Changing a minibinder against PaREP6

The starting design was an 82-residue helical minibinder for which no position on its target could be confidently assigned. That target was PaREP6, a protein from the TACK group of archaea, or possibly one domain of it. All structures and binding effects described here were computed, and none was measured.

Target sequence: MSKLEKWYRLEEEVREIRRRSADWGFIETLPPKLRAALKYCIETGDLYVASRIAGPTVEEFNELRKKAGIPNVA

Starting binder sequence: SGELARRLEGLLESEDDRRLYREIVAKLEVLAREVRGLSKDVRKNALIQVALREIRAALTVEDPRKVKRAAVALIDNGFLPQ

Each step changed the parent, meaning the best design up to that point, and was compared with it. Changed residues always belong to the binder.

1. Leu31Glu + Glu62Ser + Lys68Tyr was predicted to strengthen binding greatly and became the parent. The binder now had a defined position, with Tyr68 in helix 4 lying against target Trp7 and Leu10. An aromatic ring plausibly suited this hydrophobic patch better than a charged lysine. Ser62, in a loop, only grazed target Lys3, and Glu31 in helix 2 made no lasting contact, but the three contributions could not be separated.

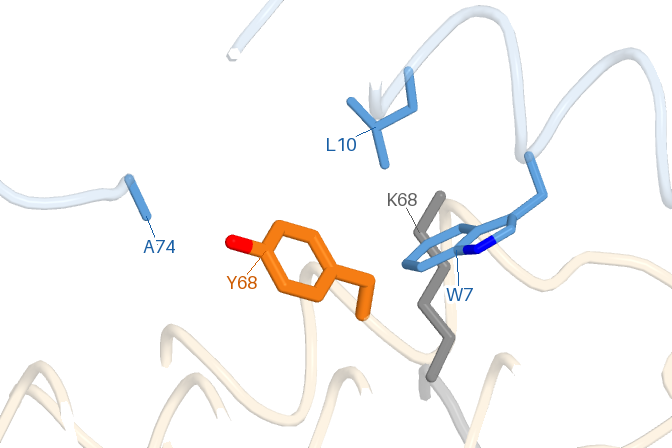
Lys68Tyr beside target Trp7, Leu10 and Ala74, with the old side chain in gray, the new one in orange and target residues in blue. Throughout, dashed lines are the polar contacts of just the one model drawn; the description keeps to bonds found in a majority of the models.

2. Ser39Asn + Val42Ile + Tyr68Phe weakened predicted binding sharply. Loop residue Ser39 had made two hydrogen bonds to target Glu59, one involving backbone, whereas Asn39 merely brushed target Asn62. Ile42 in helix 3 kept valine's contacts with target Val58, Glu59 and Asn62, while Phe68 held target Leu10 but lost Trp7. Either loss may have mattered, and a new contact between binder Val61 and target Lys3 did not compensate.

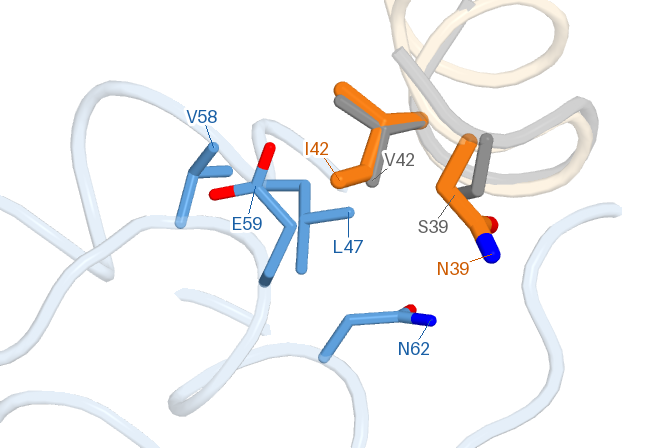
Val42Ile and Ser39Asn near target Leu47, Val58, Glu59 and Asn62.

3. Ile48Met + Thr60Trp + Arg65Tyr was predicted to weaken binding greatly, and the binder shifted. Arg65 in helix 4 had rested on target Lys6 and Leu10 and formed a salt bridge with Glu13; the uncharged tyrosine only skimmed target Tyr48. Met48 in helix 3 lost isoleucine's packing on target Val73, and Trp60 lost threonine's faint contact with target Lys3. The larger side chains had gained no grip.

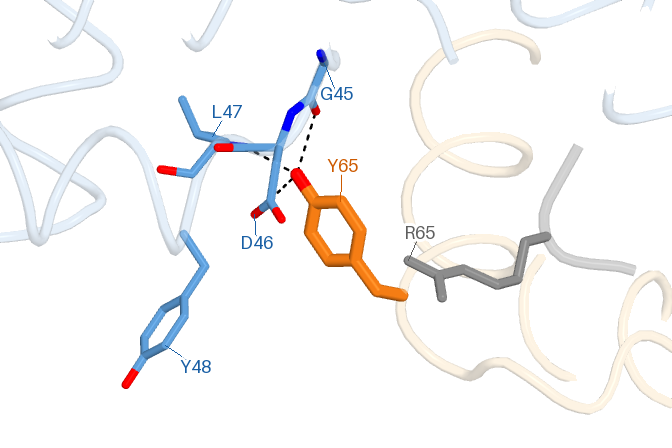
Arg65Tyr near target Gly45, Asp46, Leu47 and Tyr48, with the old binder superimposed on the new pose.

4. For Val42Arg + Asn45Tyr + Tyr68Trp, predicted binding was much weaker, with no reliable placement. Asn45 in helix 3 had hydrogen-bonded to target Asn72 and the backbone of Gly45 and Leu47, while also packing on Leu47. A tyrosine ring could hardly reproduce that compact network, and the bulkier residues at 42 and 68 may also have disturbed packing.

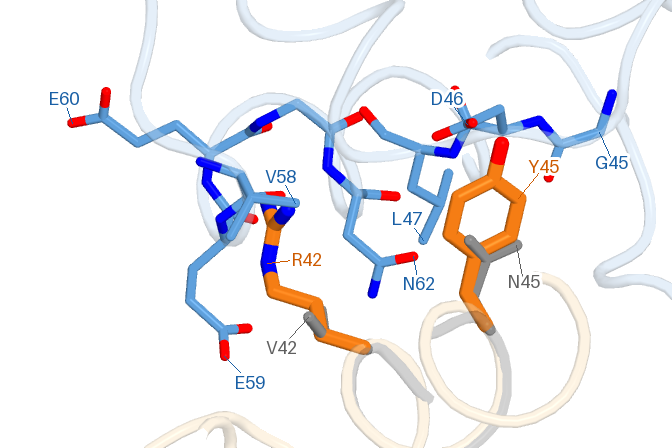
Asn45Tyr and Val42Arg near target Gly45, Leu47, Val58 and Asn62, overlaid on the parent's pose.

5. Arg56Asn was predicted to weaken binding substantially. Arg56 in helix 3 had formed a salt bridge with target Glu11, while the shorter, neutral asparagine just reached target Trp7. Binder Asp41 gained a salt bridge with target Lys66, but in this parent, leaving Glu11 without its partner apparently cost more.

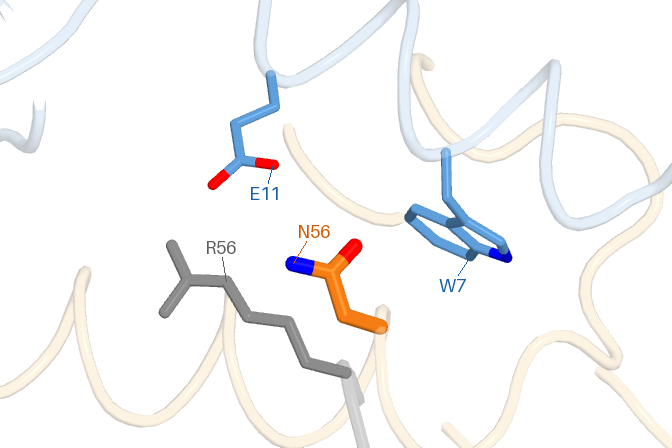
Arg56Asn beside target Trp7 and Glu11.

6. Leu38Arg brought a large fall in predicted binding and left the binder's position uncertain. Leu38, in the loop before helix 3, had made only marginal contact with target Glu59, so lost contacts did not explain the result.

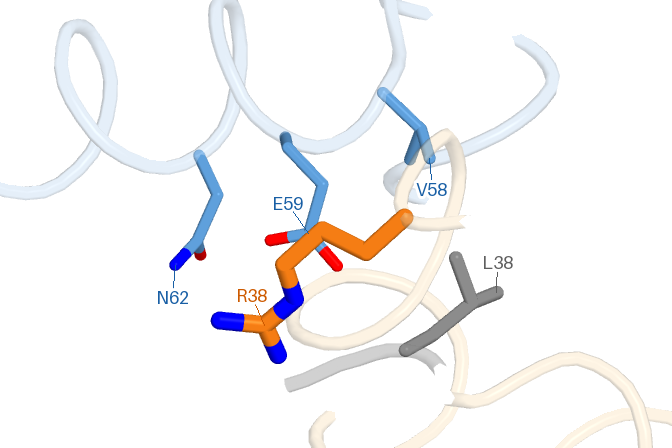
Leu38Arg near target Val58, Glu59 and Asn62, overlaid on the parent's pose.

7. Asn45Asp + Ser62Thr + Val72Leu was predicted to weaken binding severely, and no dependable pose remained. Aspartate has nearly the shape of asparagine but cannot donate side-chain hydrogen bonds, which probably disrupted the network around target Gly45, Leu47 and Asn72. The other changes may have contributed, since Val72 in helix 4 had packed on target Ala74 and Ser62 had lain at the edge of target Lys3.

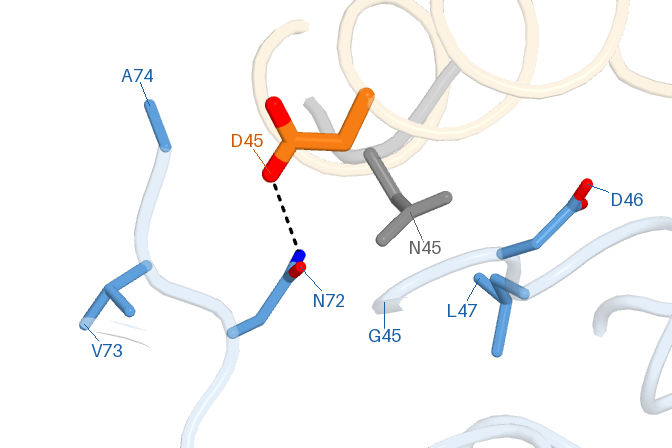
Asn45Asp among target Gly45, Leu47 and Asn72.

8. With Val42Phe + Asn45Asp + Tyr68Phe, predicted binding weakened greatly and the binder could not be placed reliably. Besides removing the amide at 45 and the hydroxyl at 68, this step put a large ring where valine had nestled against target Val58, Glu59 and Asn62. Crowding there was possible, though no change was isolated.

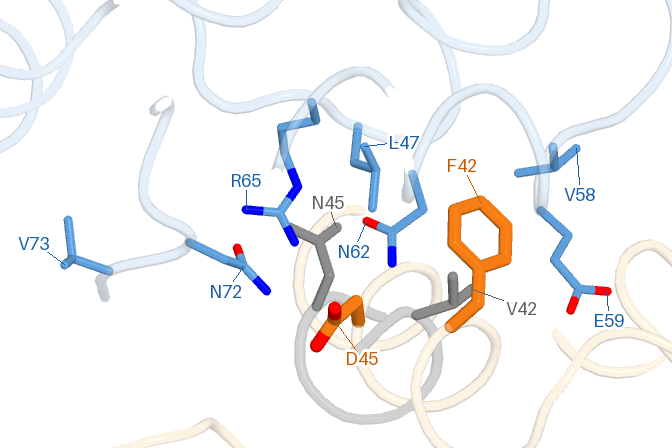
Val42Phe and Asn45Asp near target Leu47, Val58, Glu59, Asn62 and Asn72.

9. Asp41Phe + Ile55Phe + Arg65Glu was predicted to weaken binding heavily, leaving no clear pose. Asp41 in helix 3 had formed a salt bridge with target Arg65 and a backbone hydrogen bond with target Asn72, and Ile55 had leaned on target Trp7. Phenylalanine could not replace that salt bridge, and glutamate at binder position 65 would have faced a like charge in target Glu13.

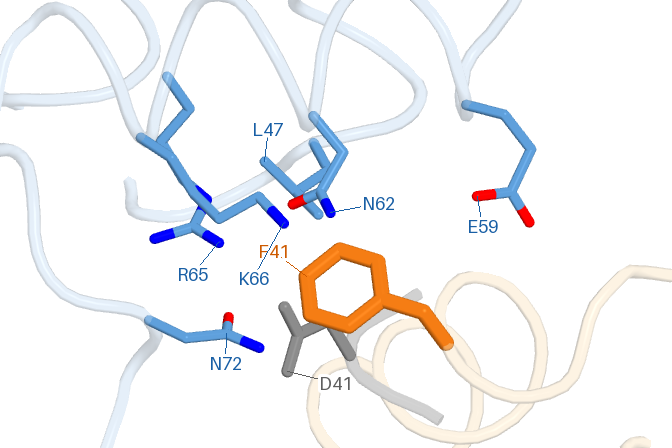
Asp41Phe near target Asn62, Arg65, Lys66 and Asn72, overlaid on the parent's pose.

10. Asp41Asn alone weakened predicted binding greatly and left the placement unresolved. Because it preserved size while removing charge, this change suggested that the salt bridge to target Arg65 was an important anchor.

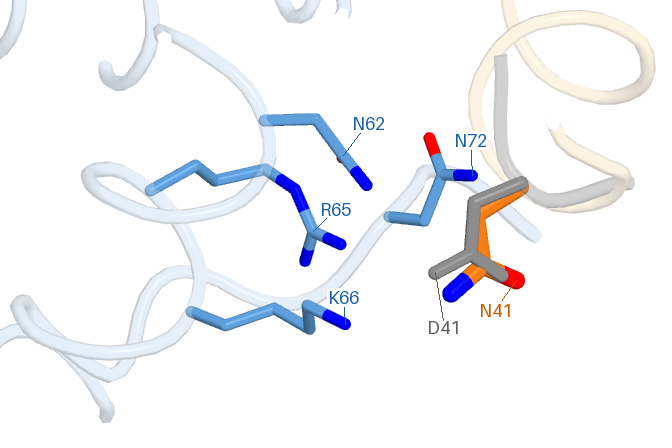
Asp41Asn near target Asn62, Arg65, Lys66 and Asn72, overlaid on the parent's pose.

11. Lys44Asn was predicted to weaken binding. Lys44 in helix 3 had lightly touched target Asn72, Val73 and Ala74, and asparagine made no consistent contact. Lysine's reach or charge may have helped beside the end of the target chain, although such faint contacts gave little evidence.

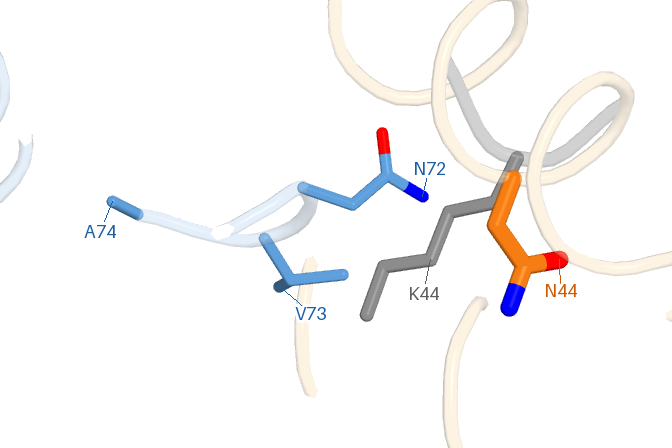
Lys44Asn beside target Asn72, Val73 and Ala74.

12. Asp41Glu + Val42Thr + Tyr68Arg led to far weaker predicted binding, without a trustworthy pose. Glutamate kept the charge facing target Arg65 but lengthened its reach, threonine put a hydroxyl into valine's packing site, and arginine removed the ring from target Trp7 and Leu10. Any of these could have been responsible.

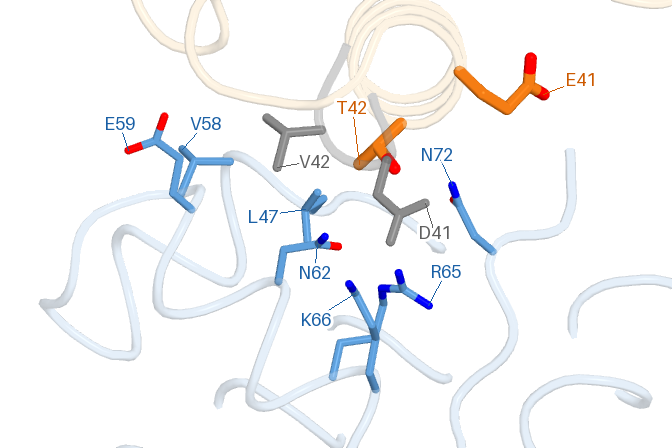
Val42Thr and Asp41Glu near target Val58, Glu59, Asn62 and Arg65.

13. Ser39Asn + Asn45Ser + Gln49Tyr was predicted to weaken binding markedly, and the pose became uncertain. Gln49 in helix 3 had hydrogen-bonded to the backbone of target Gly45 and packed on Asp46. The step thus removed both amides that addressed this target loop, along with the serine that held target Glu59, probably disturbing several hydrogen bonds at once.

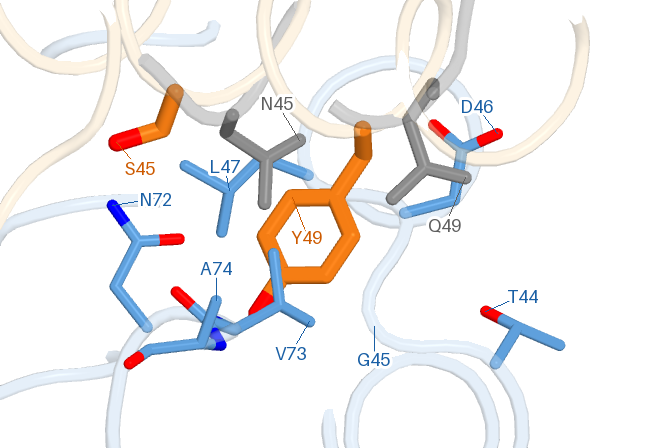
Asn45Ser and Gln49Tyr near target Gly45, Asp46, Leu47 and Asn72, overlaid on the parent's pose.

14. Leu38Arg + Leu52Arg + Asp76Glu was predicted to strengthen binding and replaced the parent from step 1. Arg38 traded leucine's slight contact with target Glu59 for a hydrogen bond to Tyr48 and packing on Val58. Arg52 in helix 3 kept leucine's contact with target Trp7 and added a hydrogen bond to the backbone of Ala74. Position 76 in helix 4 had no stable contact before or after. Binder Val35, Val42 and Ala46 also gained packing on target Tyr48, while binder Arg65 lost its salt bridge to target Glu13. Since Leu38Arg alone had fared badly in step 6, its effect seemed to depend on its companions.

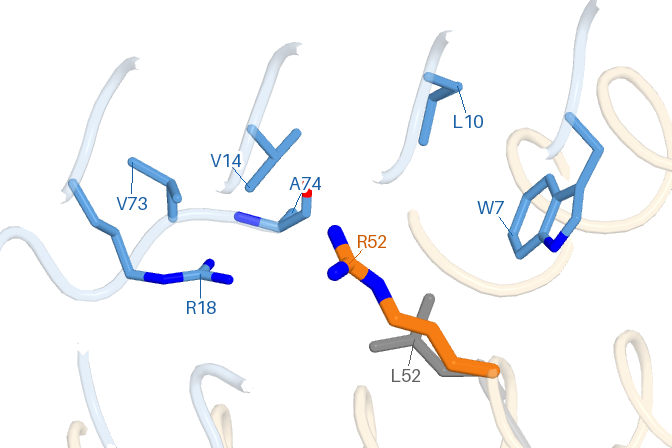
Leu52Arg near target Trp7, Leu10, Val73 and Ala74.

15. Ser39His was predicted to weaken binding greatly, with no secure placement. Serine's two hydrogen bonds to target Glu59 probably required a small hydroxyl-bearing side chain, consistent with the poor showing of both variants that carried asparagine here.

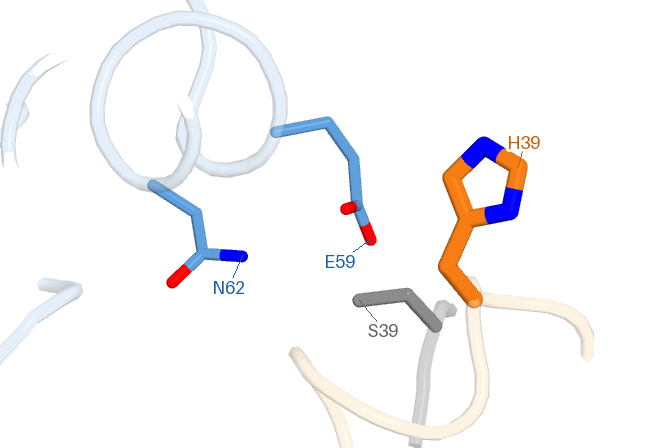
Ser39His beside target Glu59 and Asn62, overlaid on the parent's pose.

16. After Asn45Lys + Ala46Val + Arg53His, predicted binding fell steeply and the pose was undefined. Lysine was a poor substitute for the amide that bridged target Gly45, Leu47 and Asn72, and valine may have crowded target Tyr48, where alanine had fitted. Arg53, also in helix 3, had only grazed target Asp46.

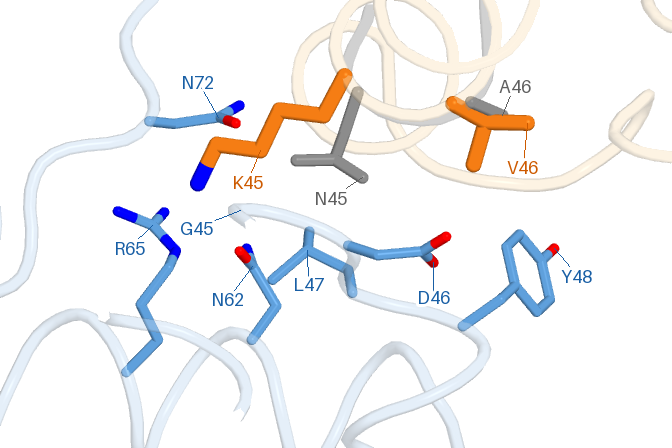
Asn45Lys and Ala46Val near target Gly45, Leu47, Tyr48 and Asn72, overlaid on the parent's pose.

17. Val35Tyr + Ser39Tyr + Ile48Trp was predicted to weaken binding greatly and gave no convincing pose. Val35 in helix 2 had packed on target Tyr48, Ser39 had bonded to target Glu59, and Ile48 had rested on target Ala74. Three large rings probably overfilled these close contacts.

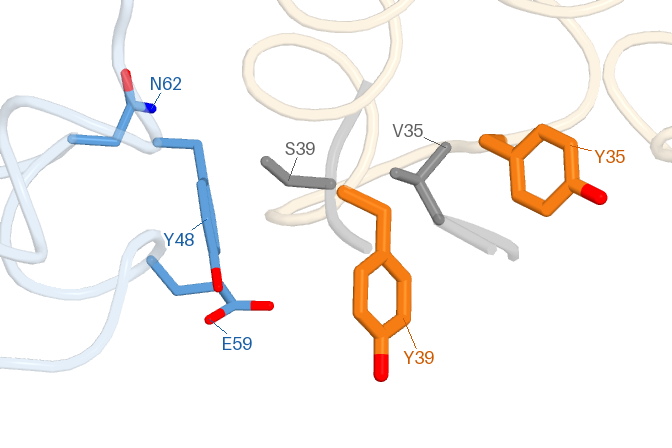
Ser39Tyr and Val35Tyr near target Tyr48, Glu59 and Asn62.

18. Gln49Asn + Leu59Pro + Tyr68Phe weakened predicted binding by a wide margin. Asn49 retained the hydrogen bond to the backbone of target Gly45 but lost packing on Asp46. In the loop before helix 4, Pro59 gave up leucine's contact with target Leu4 and scarcely reached Lys3. Phe68 kept target Trp7 and exchanged Ala74 for Leu10. The lost packing or proline's constraint on the backbone could have accounted for the decline.

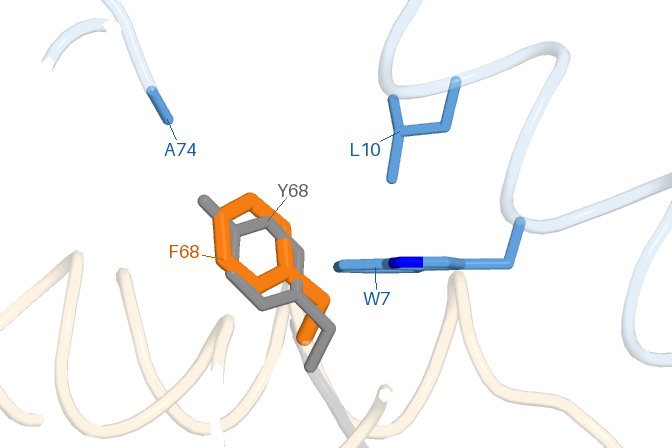
Tyr68Phe beside target Trp7, Leu10 and Ala74.

19. Arg56Asn was predicted to strengthen binding and was kept. Asn56 replaced arginine's salt bridge to target Glu11 with hydrogen bonds to Trp7 and Glu11. Binder Arg52 left target Trp7 and Ala74, hydrogen-bonded to the backbone of Thr44 and formed a salt bridge with Glu11, despite lying near the like charge of target Arg15. This suggested why the outcome differed from step 5: position 52 had then been leucine, which could not take over the charge pair.

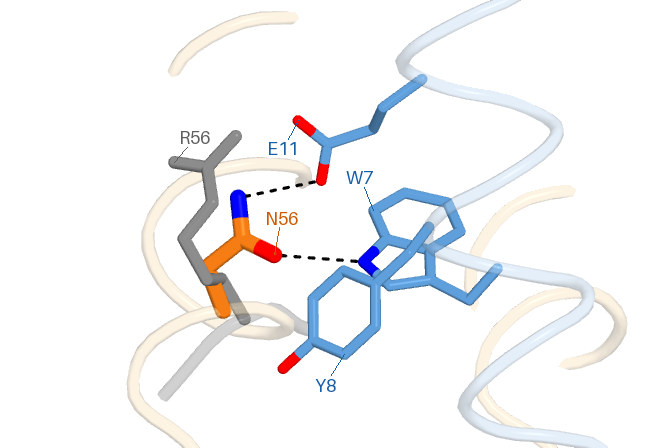
Arg56Asn beside target Trp7, Tyr8 and Glu11.

The design from step 19 was the best overall, with a confidently modelled interface and far stronger predicted binding than the start. It carried Leu31Glu + Leu38Arg + Leu52Arg + Arg56Asn + Glu62Ser + Lys68Tyr + Asp76Glu.

Final binder sequence: SGELARRLEGLLESEDDRRLYREIVAKLEVEAREVRGRSKDVRKNALIQVARREINAALTVSDPRKVYRAAVALIENGFLPQ

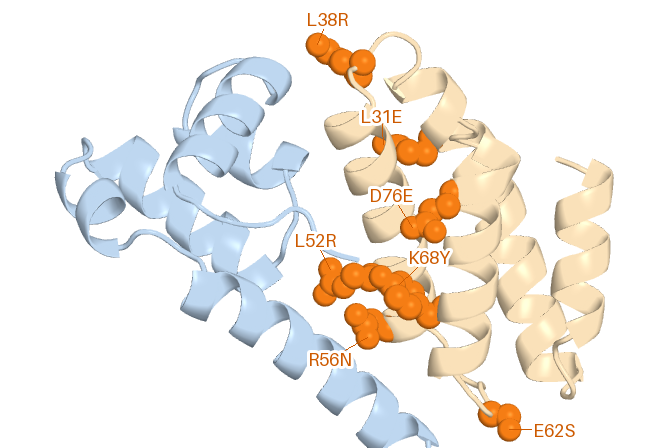
The whole final complex, with the target in pale blue, the binder in pale orange and side chains that differ from the start as orange spheres.

The predictions favored a binder whose helix 3 and preceding loop supplied closely matched polar groups: Ser39 for target Glu59, a negative Asp41 for target Arg65, and the amides of Asn45 and Gln49 for the target backbone around Gly45. Compact Val35, Val42 and Ala46 packed around target Tyr48, with Arg38 hydrogen-bonding to it. Target Glu11 appeared to need a positive partner, best supplied by Arg52 with Asn56 alongside. At the target's first helix, Ile55, Pro64, Arg65 and the aromatic Tyr68 covered the surface around Trp7, and binder Asp63 paired with target Lys3.

The predictions argued most directly against neutralizing Asp41, replacing Ser39 with histidine and, less strongly, shortening Lys44. Every variant that replaced Asn45 or Tyr68, or put large rings into the close contacts of helix 3, also fared poorly, although those changes always came in combination. Arg38 and Asn56 were each unfavorable alone in the earlier parent and appeared in improved designs only together with Arg52.